Substitutions in a minibinder against a Mesotoga DUF3783 protein

The target was the DUF3783 domain-containing protein from Mesotoga.

Target sequence: MSEAGHKRSILLYCDRSAFERLLDLFADVSLIDCKGQENEIIGEILENGEGVRKEKTGNGEDGLCYAVFDGFSDESLGNAIDTIRHYTGREWVFATTTESNLSWRMNELLIELTEEHNYFRKARQKKVE

Starting binder sequence: SNEIKKIREKLEEILANKKLLTEEEFKKEFSDLVDNSKYYYIIFHSSPDLTKDEFIKELYEYYKSKLKKQ

Here is the predicted structure of the unmutated complex.
């Protein structure tokens, strides 16, 4: 069991400009462009890597970018999220892989994450009132 | 270790089993996981100002809303 040698991946569902910006920022992390892979199984994307990018596939919500982390510790996850937010400026939805969601299709995960994001965004708005 | 992953996995487990938990039962399932996590607030865009109890309560309300839809 080696923490230092563990492979880390980020599944990215975002515009091409954000993806390319992030390629410059991460070392020893596999950044995987998931646009065009909406019908693929999450665990298979992690094993096979990049597919053919399709810019016009819209299974996520407009204006949202998504990052799903595999193999990160809590601390490295926090650092990665701070980096992503700071250098891209998009509205991001973050998650981790889980034993269950590795068998989901990407579009199923995007739908779930969008529902989570919208739920908690509304909960925060109610607190401001 | 990745305690944030464990929190997400537990929520998925409870939802997959369609368990109807009271708030106290739900807190018991998540209390240790959240106590062991420095970054529990990240996953759901929570504020670091949110206490662990407040975070678990928000998660419970979300869990109830998901069960109602399914």
């Amino acid at each position: 069991m080696s923490e230092a040698g563990h492979k880390r991946s980020i599944l990215l569902y975002c515009d091409r400009s954000a993806f390319e910006r992030l390629l410059d920022l991460f070392a020893d992390v596999s950044l995987i462009d998931c646009k065009g892979q909406e019908n693929e199984i999450i665990g298979e994307i992690l094993e096979n890597g990049e597919g053919v990018r399709k810019e016009k596939t819209g299974n996520g919500e407009d204006g949202l970018c998504y990052a799903v982390f595999d193999g990160f510790s809590d601390e490295s996850l926090g650092n990665a999220i701070d980096t992503i937010r700071h250098y891209t400026g998009r509205e991001w939805v973050f998650a981790t892989t889980t034993e269950s969601n590795l068998s989901w299709r990407m579009n199923e995960l995007l739908i779930e994450l969008t529902e989570e994001h919208n739920y908690f965004r509304k909960a925060r708005q109610k607190k401001v009132e | 270790s990745n305690e944030i992953k464990k929190i997400r996995e537990k929520l998925e487990e409870i939802l997959a089993n369609k368990k109807l938990l009271t708030e106290e039962e739900f807190k018991k399932e998540f209390s240790d996981l959240v106590d062991n996590s420095k970054y529990y607030y990240i996953i759901f865009h929570s504020s670091p100002d949110l206490t662990k109890d407040e975070f678990i309560k928000e998660l419970y309300e979300y869990y109830k809303s998901k069960l109602k839809k399914q």

All structures and effects described here came from comparing computed predictions, and none was measured.

The first step was E9Q, in the binder's first helix. The glutamate lay against target T98 and hydrogen-bonded to the backbone of target E99, close to that residue's own negative charge. With the substitution, the binder was predicted to bind more readily. Glutamine kept those contacts and added hydrogen bonds to target T98 and S100, and removing the charge probably relieved a repulsion. This variant became the parent sequence.

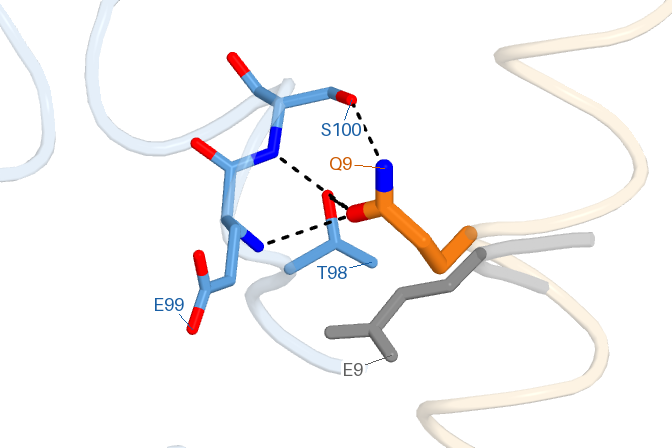
E9Q beside target T98, E99 and S100, with the old side chain gray, the new one orange and target residues blue. Here and below, any dashes link polar atoms that lie close in one sampled model; only those that persist from model to model count as bonds in the text.

Next came two loop substitutions, S1T and Y39G. Binder S1 made a backbone-to-backbone hydrogen bond with target D74, while Y39 rested on target D74 and G78. Predicted affinity was neither gained nor lost, and the parent sequence stood. Threonine preserved the backbone bond, while glycine made no lasting contact, suggesting that the tyrosine's packing was dispensable.

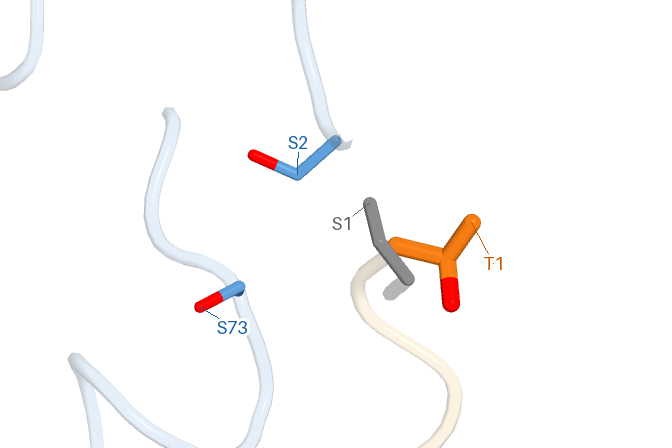
S1T, with target S2 and S73.

S1N was then paired with R8Y. Binder S1 held target D74 through its backbone, and R8, in the first helix, lay across target A95 and T98 and formed a salt bridge with E116. Incorporating both was predicted to reduce affinity sharply. The binder adopted a different pose, with neither new residue steadily engaging the target. Tyrosine cannot replace a salt bridge, although this step could not separate the two substitutions.

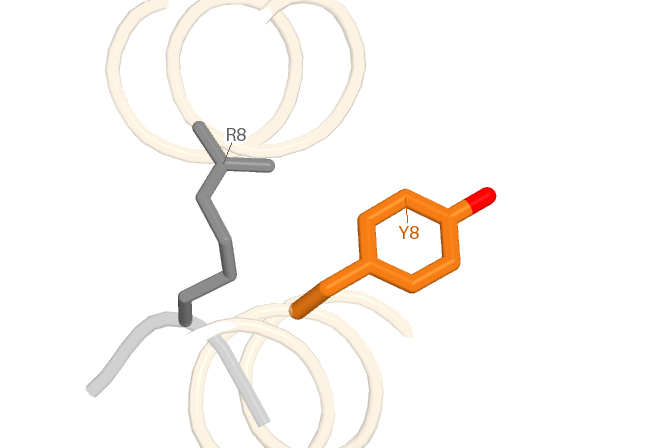
R8Y, with the old binder laid onto the new pose and no target residue near enough to draw.

K5Q changed a first-helix lysine that leaned on target T98. The modelled binder bound about as before, so the substitution was not kept. Glutamine touched target T96 and T98 and hydrogen-bonded to the backbone of T97. The new bond may simply have repaid the cost of taking those polar groups out of water.

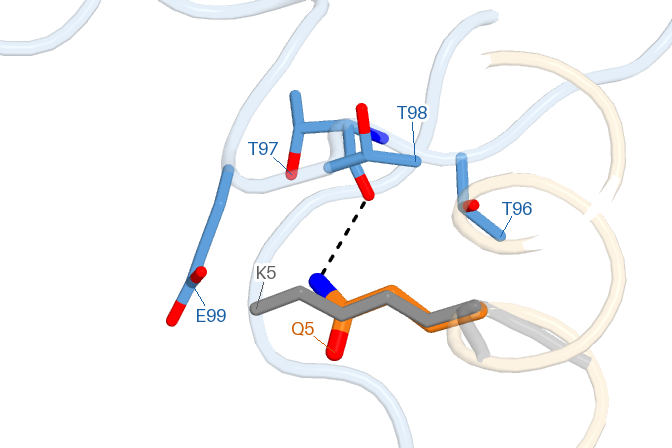
K5Q, with target T96, T97, T98 and E99.

Farther along that helix, E12N replaced a glutamate that hydrogen-bonded to target T98 and N101 and packed against both, as well as W104. As a result, much of the predicted affinity was lost. Asparagine only grazed target T98 and S100, and binder Q9 also lost its bond to T98. The shorter, neutral side chain apparently could not sustain this polar network.

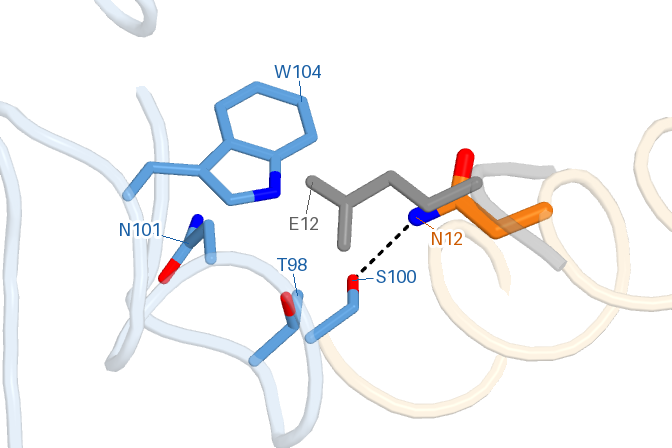
E12N, with target T98, S100, N101 and W104.

Q9L exchanged the binder glutamine that bonded to target T98, S100 and the E99 backbone. Incorporating leucine was expected to leave affinity about the same, and Q9 stayed. Leucine packed against all three residues without hydrogen bonds, which suggested that the earlier gain owed more to removing the negative charge than to adding bonds.

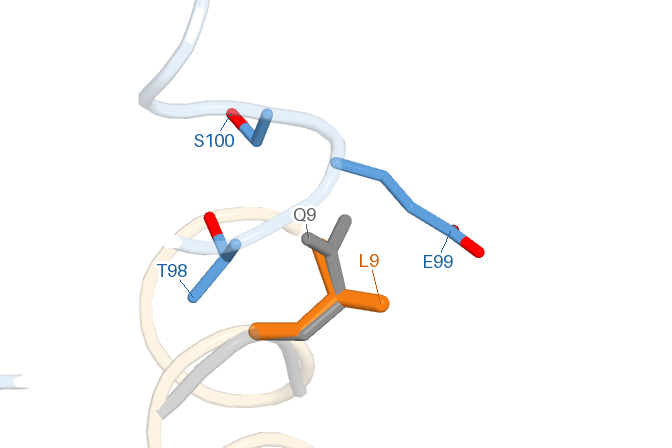
Q9L, with target T98, E99 and S100.

The next step combined R8V with I43M. Binder R8 bridged to target E116, and I43, in a loop, sat against target L77, F94 and A95. This binder was predicted to bind far less readily. Valine touched target T96 and T98 but offered no salt bridge, methionine merely brushed F94 and E116, and binder Q9 lost its bonds to T98 and S100. Lost charge pairing and looser hydrophobic packing could both have contributed.

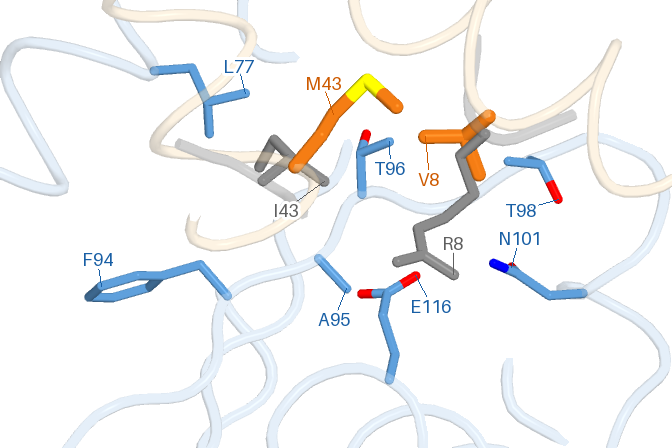
I43M and R8V, with target L77, F94, A95, T96, T98 and E116.

E12T put threonine in place of the glutamate that engaged target T98, N101 and W104. Computed affinity was lost as a result. Only the packing against W104 remained at this position, probably because threonine was too short to reach the glutamate's hydrogen-bonding partners.

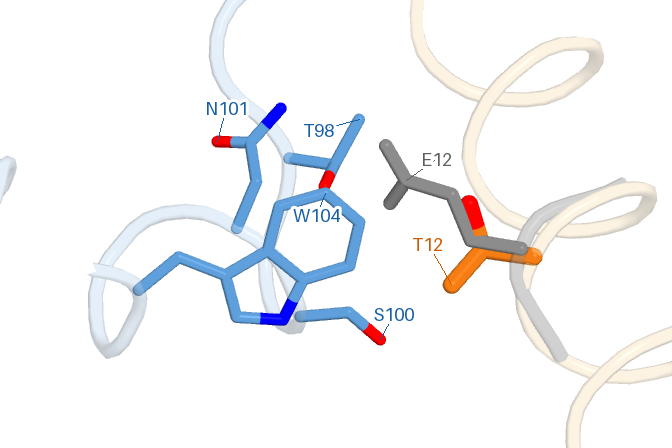
E12T, with target T98, S100, N101 and W104.

In the binder's third helix, E58D and E61Q were made together. E58 rested on target F120, and E61 had a backbone hydrogen bond to target Y119. Incorporating the pair did not appreciably alter predicted affinity, and neither was retained. Aspartate formed a salt bridge with target K127, while glutamine kept only a glancing contact with Y119. The effects may have been small, or may have cancelled.

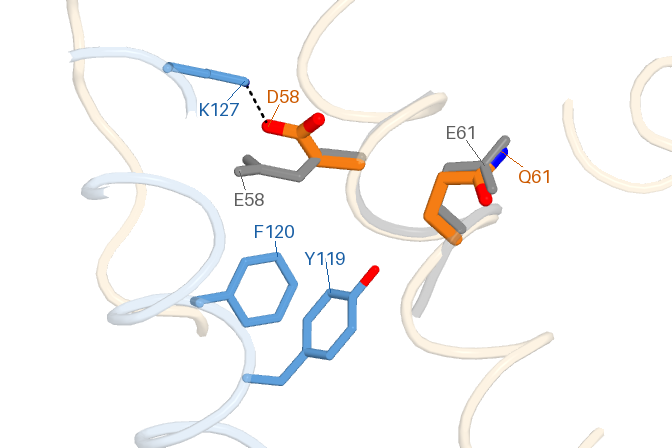
E58D and E61Q, with target Y119, F120 and K127.

E61S and K66H followed in the same helix, where E61 bonded to target Y119 and K66 made salt bridges with target E112 and E115. The binder was predicted to bind much as before, leaving the parent sequence unchanged. Serine kept the backbone bond and histidine hydrogen-bonded to both glutamates, so a polar partner seemed sufficient for this acidic patch.

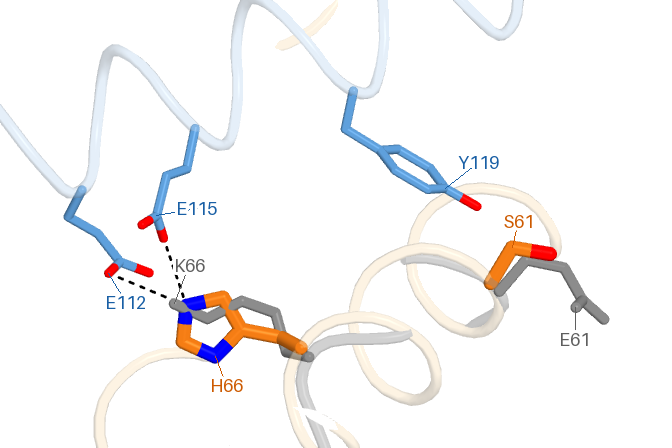
K66H and E61S, with target E112, E115 and Y119.

R8I, made alone, replaced the arginine that lay over target A95 and T98 and paired with E116. The result was a large loss of predicted affinity. The binder could no longer be placed reliably, so no new contacts could be read. Like tyrosine and valine, isoleucine lacks arginine's flexible reach and positive charge, which this site probably required.

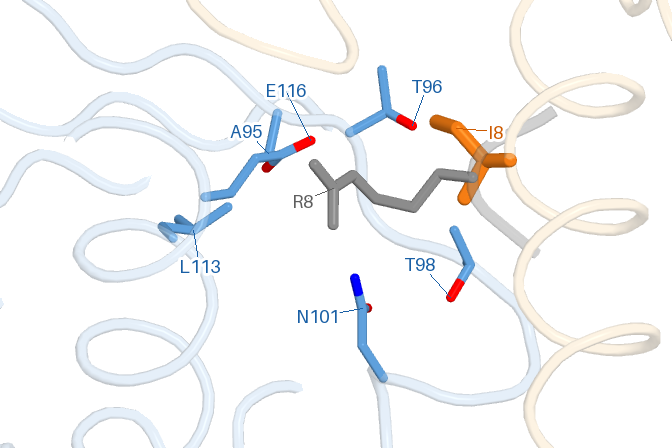
R8I, with target A95, T96, T98, N101, L113 and E116.

E58N altered the third-helix glutamate lying against target F120. Incorporating it made little difference to modelled affinity, and it was not carried forward. Asparagine only skimmed target Y119 and F120, and binder E61 lost its backbone bond to Y119, implying that neither original contact mattered much.

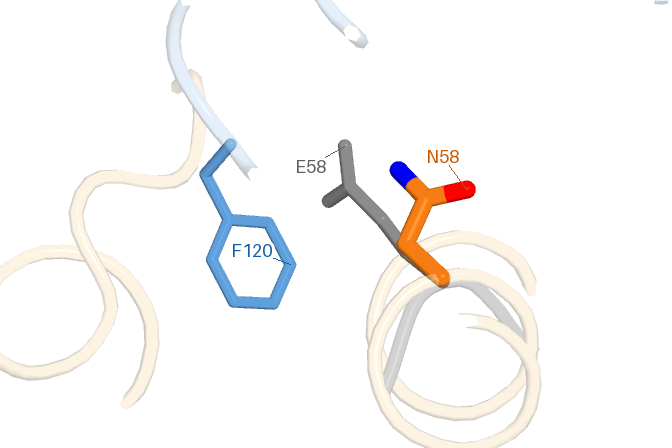
E58N, with target F120.

N2K was then combined with Q9Y. Binder N2, in the N-terminal loop, had only faint contact with target F72, S73 and D74, whereas Q9 bonded to the target loop from T98 to S100. The variant was predicted to bind much less readily. No trustworthy pose emerged. A bulky ring may have crowded a site that accepted glutamine and leucine, but the lysine could not be excluded as a cause.

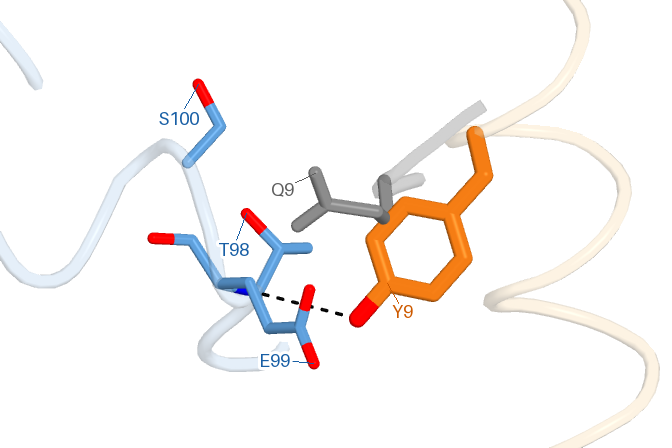
Q9Y, with target T98, E99 and S100.

S1M changed the binder's terminal serine, whose backbone bonded to that of target D74. Predicted affinity fell as a result. Methionine lost this bond and sat loosely by target S73 and D74. Since threonine had kept the bond, a small hydroxyl-bearing residue may have helped position the terminus.

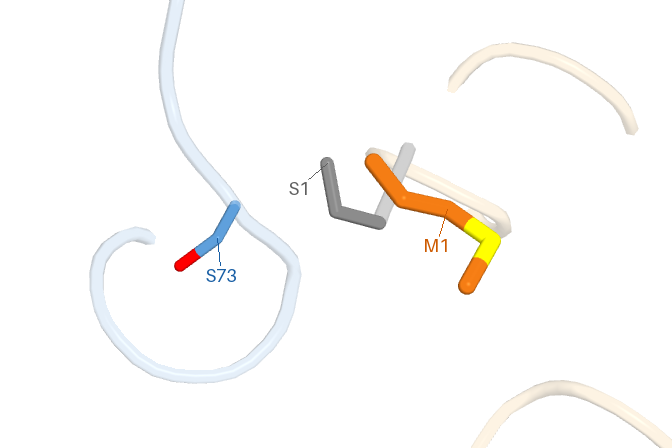
S1M, with target S73.

E58D was next paired with S65Y in the third helix. Binder E58 lay on target F120, and S65 scarcely reached target Y119. Incorporating both was predicted to boost affinity, and this variant became the parent sequence. Aspartate again bridged to target K127, while tyrosine hydrogen-bonded to target E115 and packed against E115 and Y119. Binder K69 also came against E115, although I43 left target F94 and A95. The ring plausibly covered surface that serine could not, but S65Y was never tested alone, so the gain belonged to the pair.

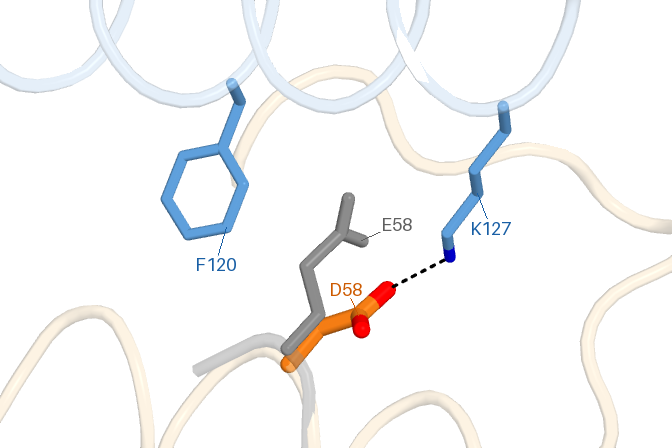
E58D, with target F120 and K127.

H45F and S46G changed neighbouring binder loop residues. H45 hydrogen-bonded to target R85, touched F94 and made a backbone bond to R124, while S46 had no persistent contact. With both substitutions, the modelled binder bound less readily. Phenylalanine kept the backbone bond but traded R85 and F94 for target F120, and glycine lay at the fringe of R85 and R124. Losing histidine's hydrogen bond or making the loop more flexible could each explain the decline.

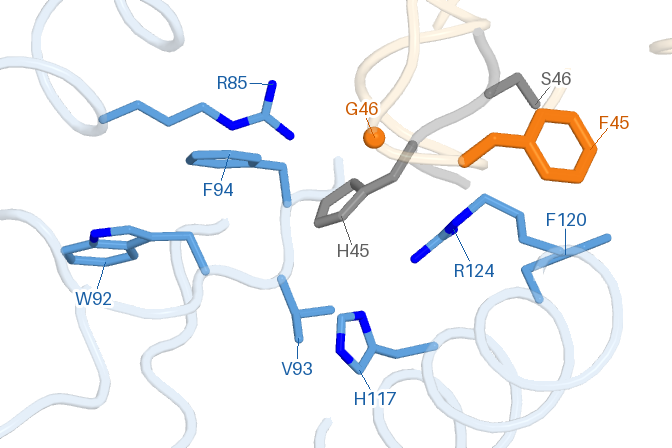
H45F and S46G, with target residues including R85, F94, F120 and R124.

E12L replaced the first-helix glutamate, which still bonded to target T98 and N101 and packed against T98 and W104. As a result, predicted affinity was lost. Leucine touched target S100 and W104 but made no hydrogen bonds, and binder E13 now lay near the like charge of target E99. As with asparagine and threonine, the missing bonds were the likely cause.

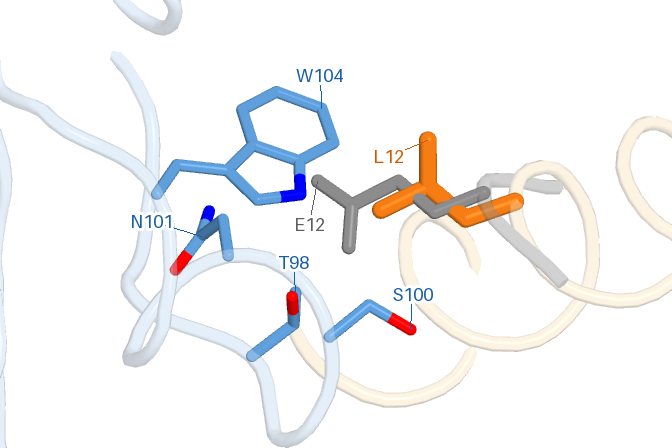
E12L, with target T98, S100, N101 and W104.

The best design overall carried E9Q, E58D and S65Y. It was predicted to bind far better than the starting binder, with a confidently modelled interface.

Final binder sequence: SNEIKKIRQKLEEILANKKLLTEEEFKKEFSDLVDNSKYYYIIFHSSPDLTKDEFIKDLYEYYKYKLKKQ

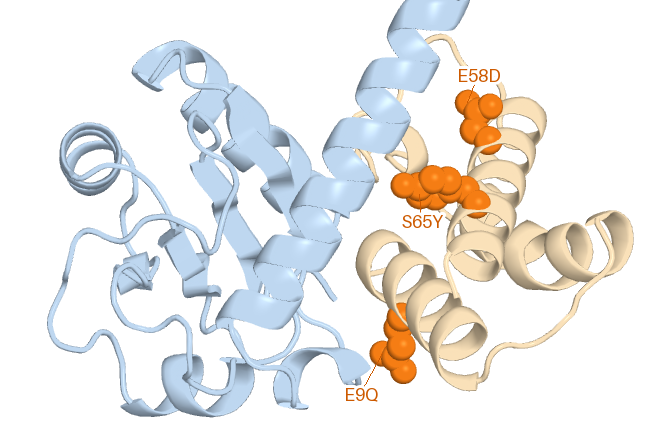
The whole final complex, with the target pale blue, the binder pale orange and the side chains that differ from the start as orange spheres.

Taken together, the predictions favored a first helix fitted closely to the target loop around T98. On the binder, that meant arginine at position 8 to reach target E116, glutamate at 12 to bond with target T98 and N101, and an uncharged, medium-sized residue at 9, such as glutamine or leucine, beside target E99. In the binder's loops, they favored serine or threonine at position 1, preserving the backbone bond to target D74, and keeping H45 and S46 together near target R85.

In the third helix, the predictions favored aspartate at 58 together with tyrosine at 65, the former facing target K127 and the latter E115 and Y119, with lysine or histidine at 66 for target E112 and E115. Binder F44 and Y62 supplied aromatic packing against target E116 and F120, though neither was varied, while binder positions 5, 39 and 61 tolerated the substitutions tried. The choices to avoid, by these predictions, were replacing binder R8 or E12, putting an acid or possibly a large ring at position 9, and placing methionine at the N-terminus.